Interviewer: The target is a head-tail adaptor protein from Alphaproteobacteria.

Target sequence: MTSLLEGRLASIIGNALVKSKLPYTLIIPRTEATSERPPDLPTWETWEPEEETTEHEFLGFVDTYSDFLVGKGVVDADDVKIVLIQSEMPFRPLKSDVIKARGQTYTIIDISEDPAKATLEIRAKG

Starting minibinder: SEDEDEDWEDDERRRKASKLFSMLEEIHDLAWEYQELEKKTDDKGSDDDGPDDDDDDKEEKKLEDALKKLEEDLEEFEEFVEEISEED

In silico complex, binder last:
């Protein structure tokens, strides 16, 4: 048992975070076209596809950045840190996604990953 | 305004999350340190030109100590999780 870092660390951290009951459900909606452009429509003509939004569930929580980071201008005062548990992610968020949490909607500014790949840290703005 | 005391429950939850995240960052720092120590040991591995085992013992001890510290921090992390989960 010499390889604590062979994913065991990520599993321990993920399980503990879920057990803590601090994470809660966050929603990332994805909008997909449910109709296709008619094949006989000329490519230069505008077409408005039918769209359907699916709300995907993630597990995580919202935190704030320190006054130190805000004072240095690294983040804005109204930025939040959203931490997602990677083992509970249905897909990896993109910067074009939005995150809904407890009645608030956040836009994604930046995404970073911890070295153990247990969590995904998202800088967001509400 | 600063007089909204209904946010005390959210403040406590945020404080617990911040402490948990701080412990997690320390664990990640130790994991990086361990990885660097392990890489340093591997780089020395192929040119064994003699039985000089004083320095090798110290490097192996450092790696063992780093792993032990990491395991201790993981235990503290898990104990804190148990503590806050029992409050519900």
């Amino acid at each position: 048992m010499t390889s604590l870092l062979e994913g065991r660390l990520a599993s321990i951290i993920g399980n503990a975070l879920v057990k803590s009951k601090l994470p809660y459900t966050l929603i990332i909606p994805r909008t997909e076209a449910t109709s296709e452009r008619p094949p006989d429509l000329p490519t230069w003509e505008t077409w408005e596809p039918e769209e359907e939004t699916t709300e995907h569930e993630f597990l995580g929580f919202v935190d704030t950045y320190s006054d130190f980071l805000v004072g240095k201008g690294v983040v804005d005062a109204d930025d939040v840190k959203i931490v997602l548990i990677q083992s509970e992610m249905p897909f990896r968020p993109l910067k074009s996604d939005v995150i809904k949490a407890r009645g608030q909607t956040y836009t994604i500014i930046d995404i970073s990953e911890d070295p153990a790949k247990a969590t995904l840290e998202i800088r967001a703005k509400g | 305004s600063e007089d909204e005391d209904e946010d005390w429950e959210d403040d406590e939850r945020r404080r617990k999350a911040s402490k948990l995240f701080s412990m997690l960052e320390e664990i990640h720092d130790l994991a990086w340190e361990y990885q660097e120590l392990e890489k340093k040991t591997d780089d020395k591995g192929s040119d064994d030109d003699g039985p000089d085992d004083d320095d090798d013992d110290k490097e192996e001890k450092k790696l063992e100590d780093a792993l032990k510290k990491l395991e201790e921090d993981l235990e503290e992390f898990e104990e804190f999780v148990e503590e806050i989960s029992e409050e519900d």

Designer: All structures and binding effects here are computed predictions, not measurements.

Interviewer: What happens when the binder's phenylalanine 21 goes to leucine?

Designer: It is predicted to bind more tightly and becomes the working design. On the binder's first helix, Phe21 lies against the target's Lys81 and Val83. Leucine keeps Val83 and trades Lys81 for Phe61 and Asp63, suggesting that a branched side chain fits this strand surface better than a ring.

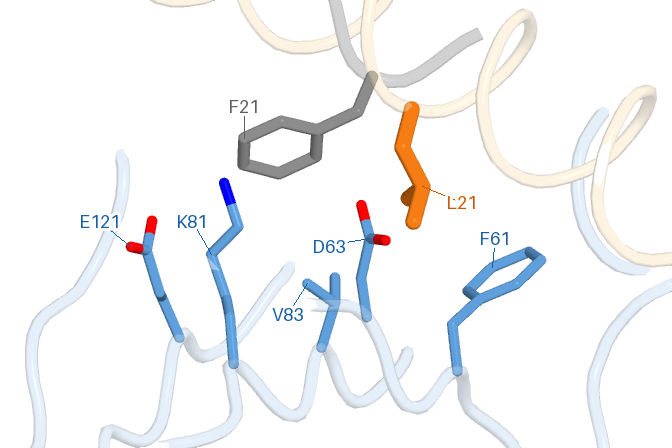
Phenylalanine 21 to leucine, old side chain gray and new orange, with the target's Phe61, Asp63, Lys81 and Val83 in blue. Dashes in these pictures mark polar contacts in a single prediction; the text goes by what most predictions agree on, which may be fewer bonds.

Interviewer: And alanine 31 to leucine, on the same helix?

Designer: Computed binding is about level, so the working design stands. Alanine touches the target's Pro115, and leucine also reaches Leu9 and Ala116, without evident benefit.

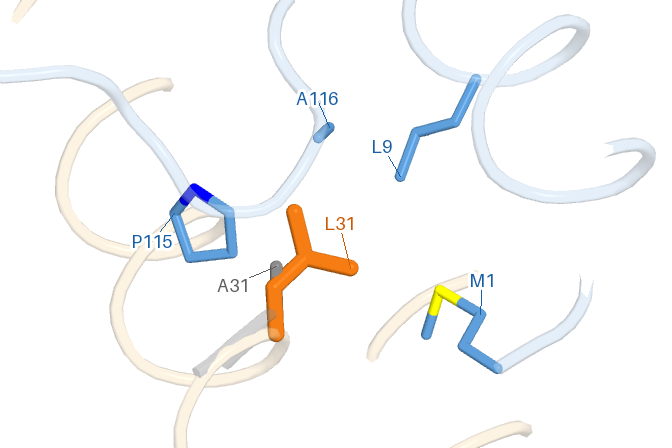
Alanine 31 to leucine, by the target's Leu9, Pro115 and Ala116.

Interviewer: What about isoleucine 27 to methionine, tyrosine 34 to proline and leucine 67 to proline?

Designer: That is a large predicted loss, with no reliable placement on the target. Originally, Ile27 grazes the target's Leu9 and Ile13, while Tyr34 and Leu67 meet its Leu5. Proline lacks the backbone hydrogen a helix needs, so one in each binder helix may disrupt the fold.

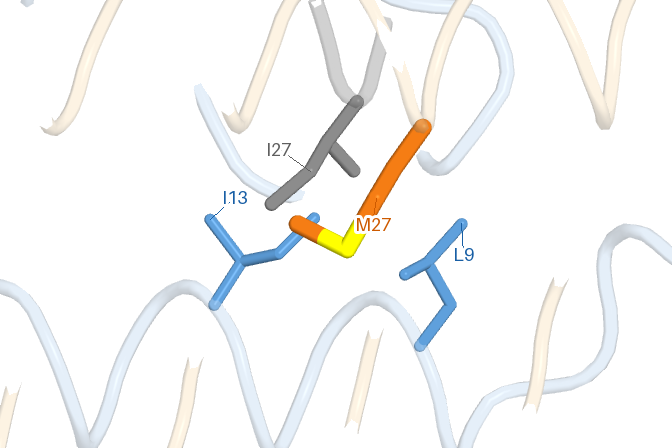
Isoleucine 27 to methionine, near the target's Leu9 and Ile13.

Interviewer: Histidine 28 to arginine, with leucine 63 to tryptophan?

Designer: The mutant ranks lower and is dropped. Arg28 keeps histidine's contact with the target's Asp114 and adds a salt bridge to its Glu121. Neither residue at binder position 63 steadily touches the target, so the contacts don't explain the loss.

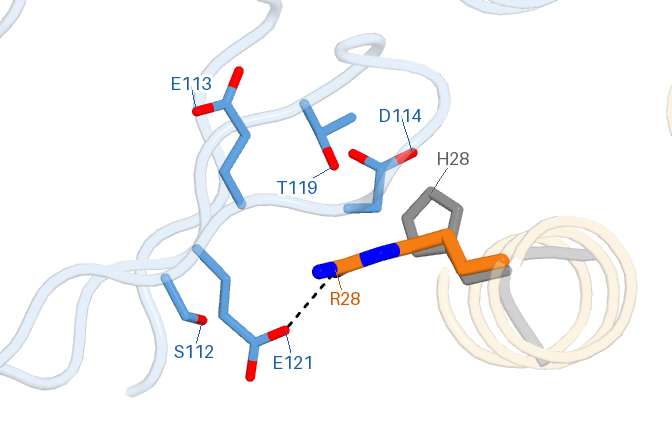
Histidine 28 to arginine, with the target's Asp114 and Glu121.

Interviewer: How does isoleucine 27 to methionine fare alone?

Designer: Computed binding goes down. Methionine rests against the target's Ile13, where isoleucine only brushes Leu9 and Ile13. Perhaps ordering a flexible chain costs more than that contact returns. Ile27 stays.

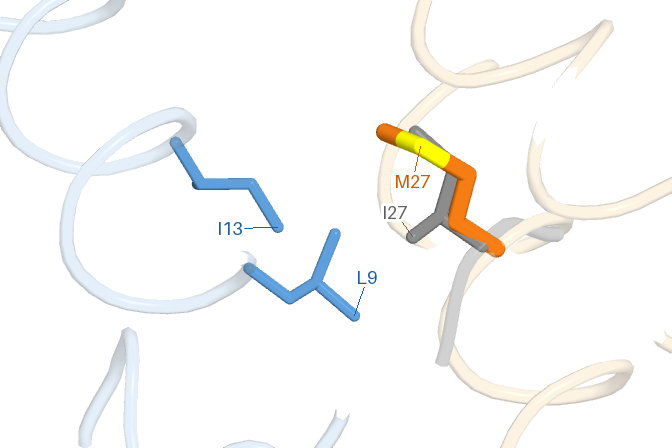
Isoleucine 27 to methionine, beside the target's Leu9 and Ile13.

Interviewer: Leucine 21 to alanine, plus aspartate 88 to asparagine?

Designer: The pair is predicted to bind more weakly. Alanine hardly reaches the target's Phe61 and Asp63 and loses Val83, while the binder's last residue gives up a faint contact with the target's Lys21. Lost packing at 21 is the likelier cause, though it isn't isolated.

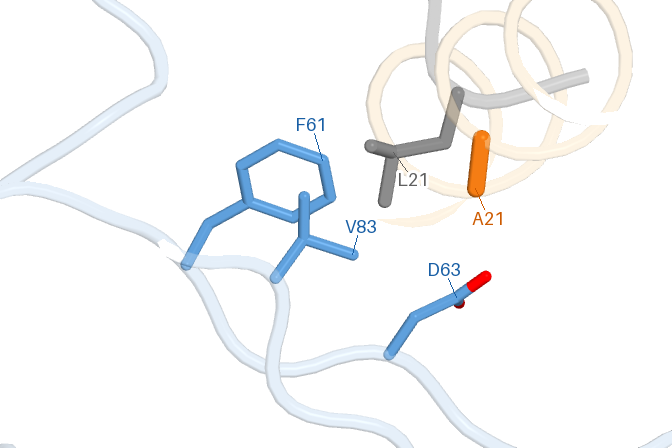
Leucine 21 to alanine, facing the target's Phe61, Asp63 and Val83.

Interviewer: Arginine 13 to asparagine, arginine 14 to leucine and leucine 24 to phenylalanine?

Designer: This ranks far lower, and the modelled complex is uncertain. In the working design, Arg13 hydrogen-bonds to the target's backbone at Leu22 and Pro23, Arg14 sits near its like-charged Arg102, and Leu24 meets its Ile13. Asparagine may be too short, or phenylalanine too bulky.

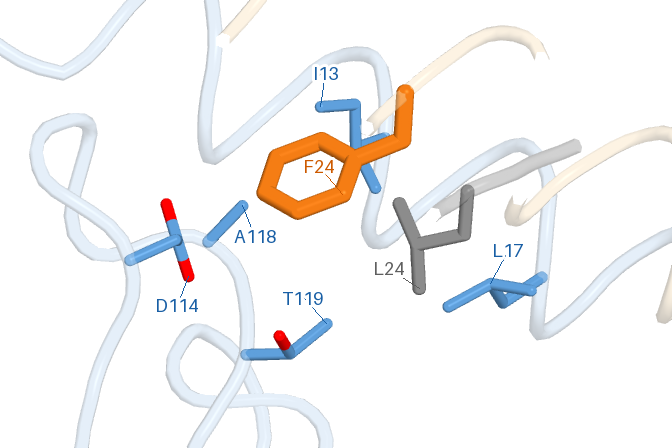
Leucine 24 to phenylalanine, near the target's Ile13, Leu17 and Thr119.

Interviewer: Alanine 17 to arginine, alanine 31 to leucine and glutamine 35 to serine?

Designer: Together they give a predicted gain and enter the working design. Ala17 touches only the target's Phe61; arginine keeps that, lies along Tyr24, and hydrogen-bonds to Tyr24 and the Leu22 backbone. Leu31 covers the target's Leu5, Pro115 and Ala116, and Ser35 sits closer against Pro115 than glutamine does. Since Leu31 alone changes little, Arg17 is a plausible contributor, but the credit can't be divided.

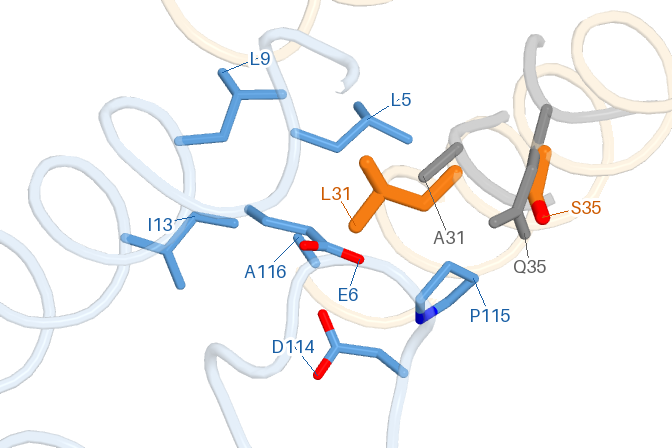
Alanine 31 to leucine and glutamine 35 to serine, around the target's Leu5, Pro115 and Ala116.

Interviewer: On the second helix, leucine 67 to glycine and leucine 70 to isoleucine?

Designer: These are predicted to boost binding, and both are kept. Position 67 skims the target's Leu4 either way, while 70 goes from grazing Leu9 to nestling against Leu4. The binder's Tyr34 also gains Leu4, and its Glu71 pairs with the target's Arg8. Glycine usually weakens helices, but here it may make room for the target's N-terminal segment.

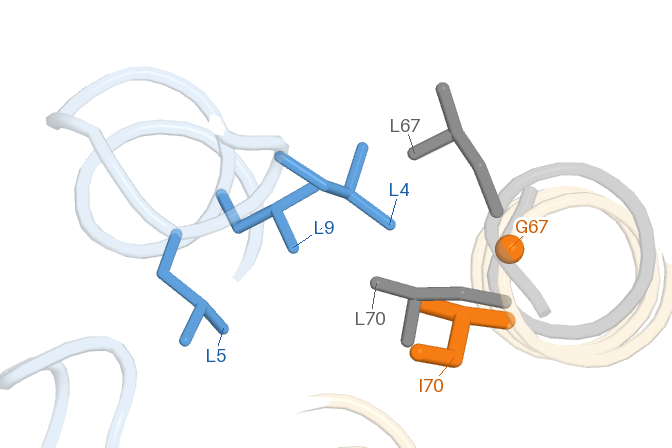
Leucine 67 to glycine and leucine 70 to isoleucine, by the target's Leu4, Leu5 and Leu9.

Interviewer: Arginine 17 to proline, leucine 21 to tyrosine and leucine 24 to aspartate?

Designer: Computed binding falls sharply, leaving no trustworthy binding mode. Proline removes Arg17's hydrogen bonds and may bend the helix. Tyrosine puts a ring where leucine fits the target's Phe61 and Asp63, and aspartate brings charge near its oily Ile13, Leu17 and Val83. Any of these could contribute.

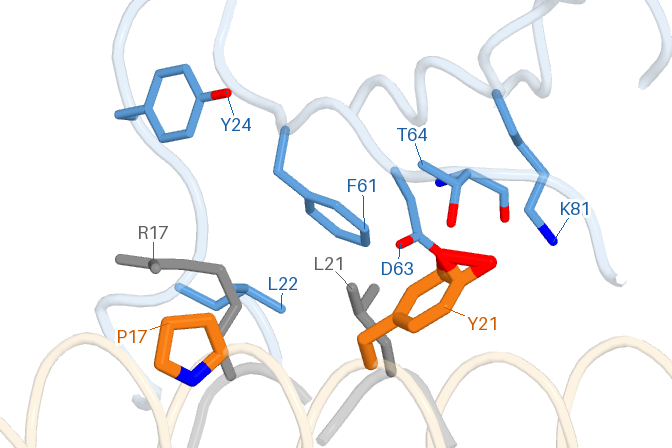
Arginine 17 to proline and leucine 21 to tyrosine, with the target's Leu22, Tyr24, Phe61 and Asp63.

Interviewer: What does histidine 28 to arginine do by itself?

Designer: It is predicted to diminish binding, so His28 stays. Histidine now touches the target's Asp114 and Thr119 and hydrogen-bonds to Thr119. Arginine keeps Asp114 but exchanges Thr119 for the Glu121 salt bridge. With both Arg28 mutants ranking lower, a compact polar ring seems the better fit.

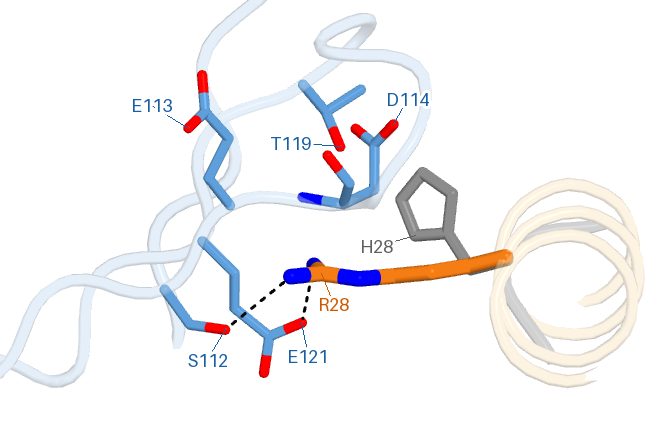
Histidine 28 to arginine, among the target's Asp114, Thr119 and Glu121.

Interviewer: Leucine 20 to isoleucine, with glutamate 25 to glutamine?

Designer: That is a predicted loss, which the contacts don't explain. Position 20 still meets the target's Leu17, Leu22 and Phe61, and 25 still brushes its Lys81. Isoleucine's lower helix preference could matter, as could losing a negative charge near that lysine.

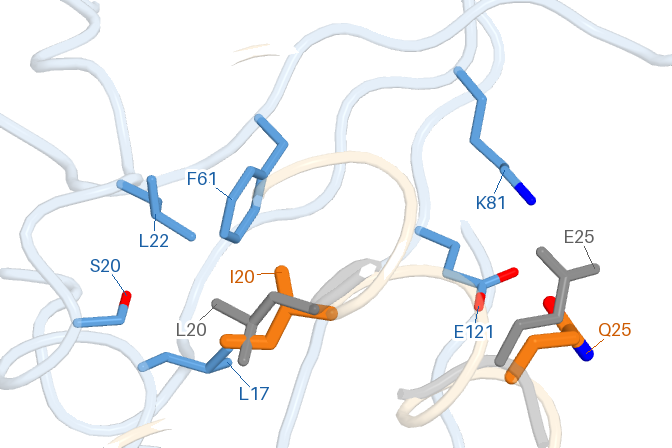
Leucine 20 to isoleucine and glutamate 25 to glutamine, with the target's Leu17, Leu22, Phe61 and Lys81.

Interviewer: Lysine 44 to valine?

Designer: The ranking hardly moves, so it isn't adopted. This binder loop position makes no lasting target contact with either side chain.

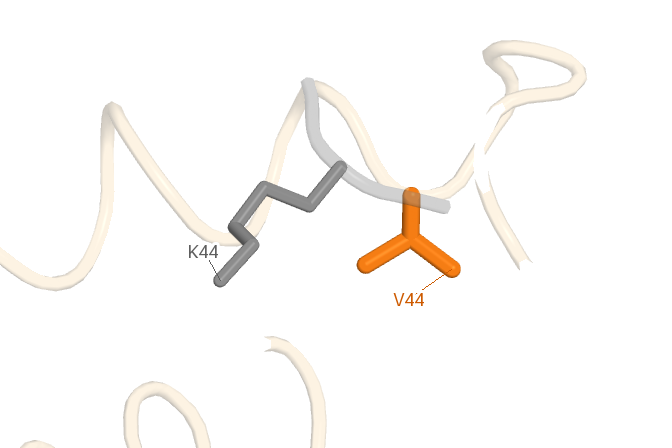
Lysine 44 to valine, the old binder overlaid on the new pose, with no target residue close enough to draw.

Interviewer: Leucine 74 to valine and serine 85 to valine?

Designer: The mutant ranks higher and becomes the working design. On the second helix, position 74 shifts from the target's Ile12 and Ile13 to Leu9. Val85 replaces serine's hydrogen bond to the target's Lys19 backbone with packing against that residue. The binder's Glu9 also gains a salt bridge to the target's Arg102, and its Tyr34 a hydrogen bond to the Leu4 backbone, so the whole binder may sit a little differently.

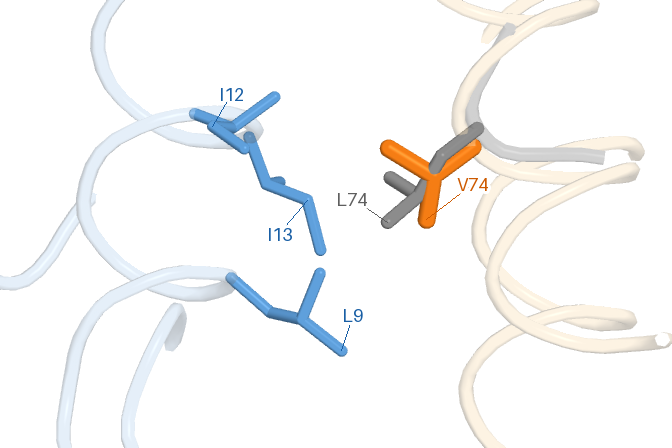
Leucine 74 to valine, against the target's Leu9, Ile12 and Ile13.

Interviewer: Lysine 16 to aspartate, aspartate 57 to lysine and glutamate 64 to alanine?

Designer: Predicted binding is essentially unchanged, and none is kept. Position 16 only grazes the target's Leu22 with either charge, and the other two make no steady target contact.

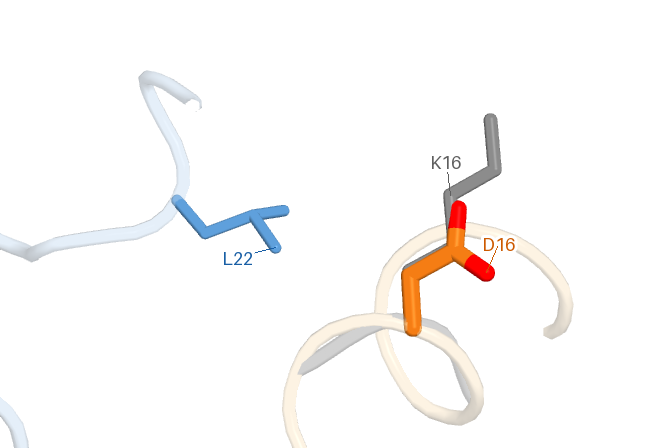
Lysine 16 to aspartate, near the target's Leu22.

Interviewer: Glutamate 6 to proline, aspartate 53 to glutamine and leucine 63 to tryptophan?

Designer: It ranks about the same, so the working design stands. Positions 6 and 53 stay off the interface, and this proline falls in a loop. Trp63 newly reaches the target's Met1, but a chain end may be too mobile to offer much.

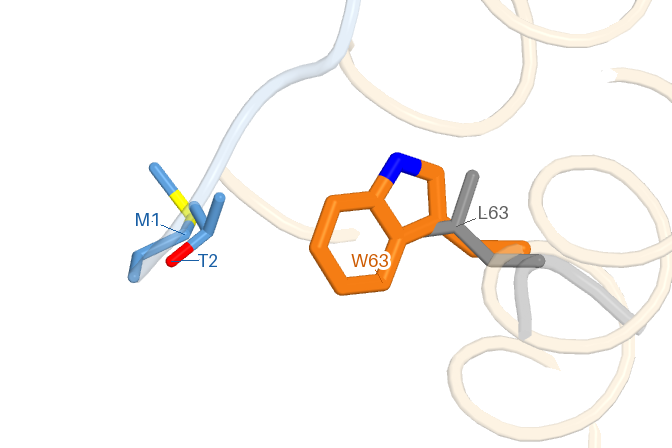
Leucine 63 to tryptophan, by the target's Met1 and Thr2.

Interviewer: Arginine 17 to leucine, glutamate 38 to alanine and isoleucine 84 to arginine?

Designer: It is predicted to bind far more weakly. Leucine at 17 touches only the target's Leu22, losing arginine's hydrogen bonds and its contacts with Tyr24 and Phe61. Ala38 loses a hydrogen bond to the target's Ser3, and Arg84 loses light contact with its Ser20 and Leu22. The binder's Glu9 and Arg13 also shed their polar links, suggesting that this network holds together as a unit.

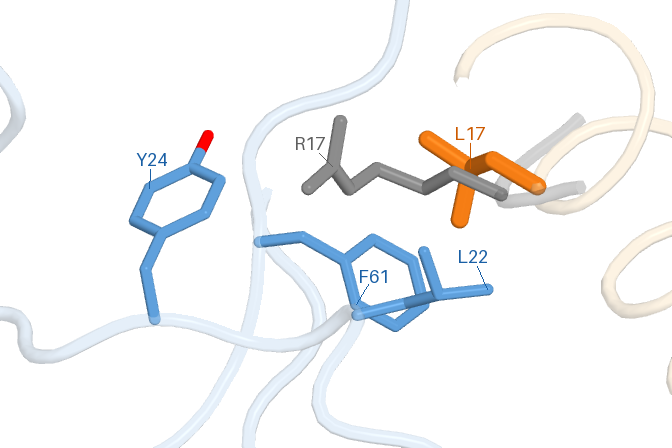
Arginine 17 to leucine, with the target's Leu22, Tyr24 and Phe61.

Interviewer: Which design is best overall?

Designer: The working design carrying Arg17, Leu21, Leu31, Ser35, Gly67, Ile70, Val74 and Val85. It ranks far above the start, and its interface is predicted with confidence.

Final sequence: SEDEDEDWEDDERRRKRSKLLSMLEEIHDLLWEYSELEKKTDDKGSDDDGPDDDDDDKEEKKLEDAGKKIEEDVEEFEEFVEEIVEED

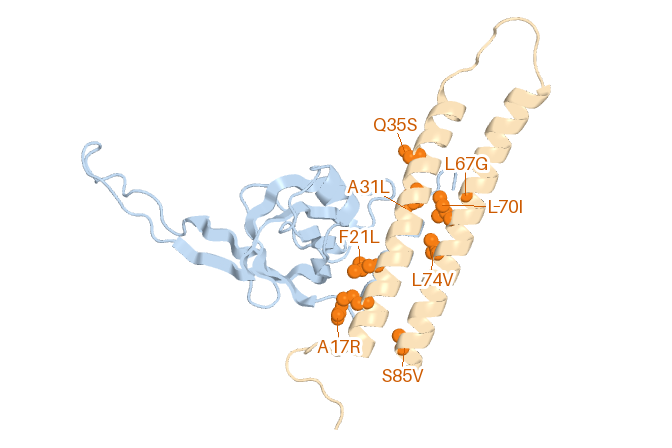
The final complex, target pale blue and binder pale orange, with side chains that differ from the start as orange spheres.

Interviewer: What does this target want from a binder?

Designer: The predictions favor nonpolar side chains along the target's stretch from Leu4 to Ser20, supplied by the binder's Tyr34, Leu20, Ile70, Val74, Phe77, Val81 and Val85. Leucine at binder position 21 suits the target's Phe61 and Asp63, compact His28 suits its Asp114 and Thr119, and the binder's Leu31, Trp32 and Ser35 surround its Pro115.

Around that core, they favor long hydrogen-bond donors, the binder's Arg13 and Arg17, reaching the target's Lys21 and Leu22 backbone and Tyr24. Binder glutamates 9, 25, 71 and 82 pair with the target's Arg102, Lys81, Arg8 and Lys19, respectively.

They disfavor methionine at binder position 27 and arginine at 28. Less certainly, since these come in combinations, they argue against helical prolines, alanine or a ring at 21, phenylalanine or aspartate at 24, and replacing Arg13 or Arg17. An extra contact alone doesn't ensure a predicted gain.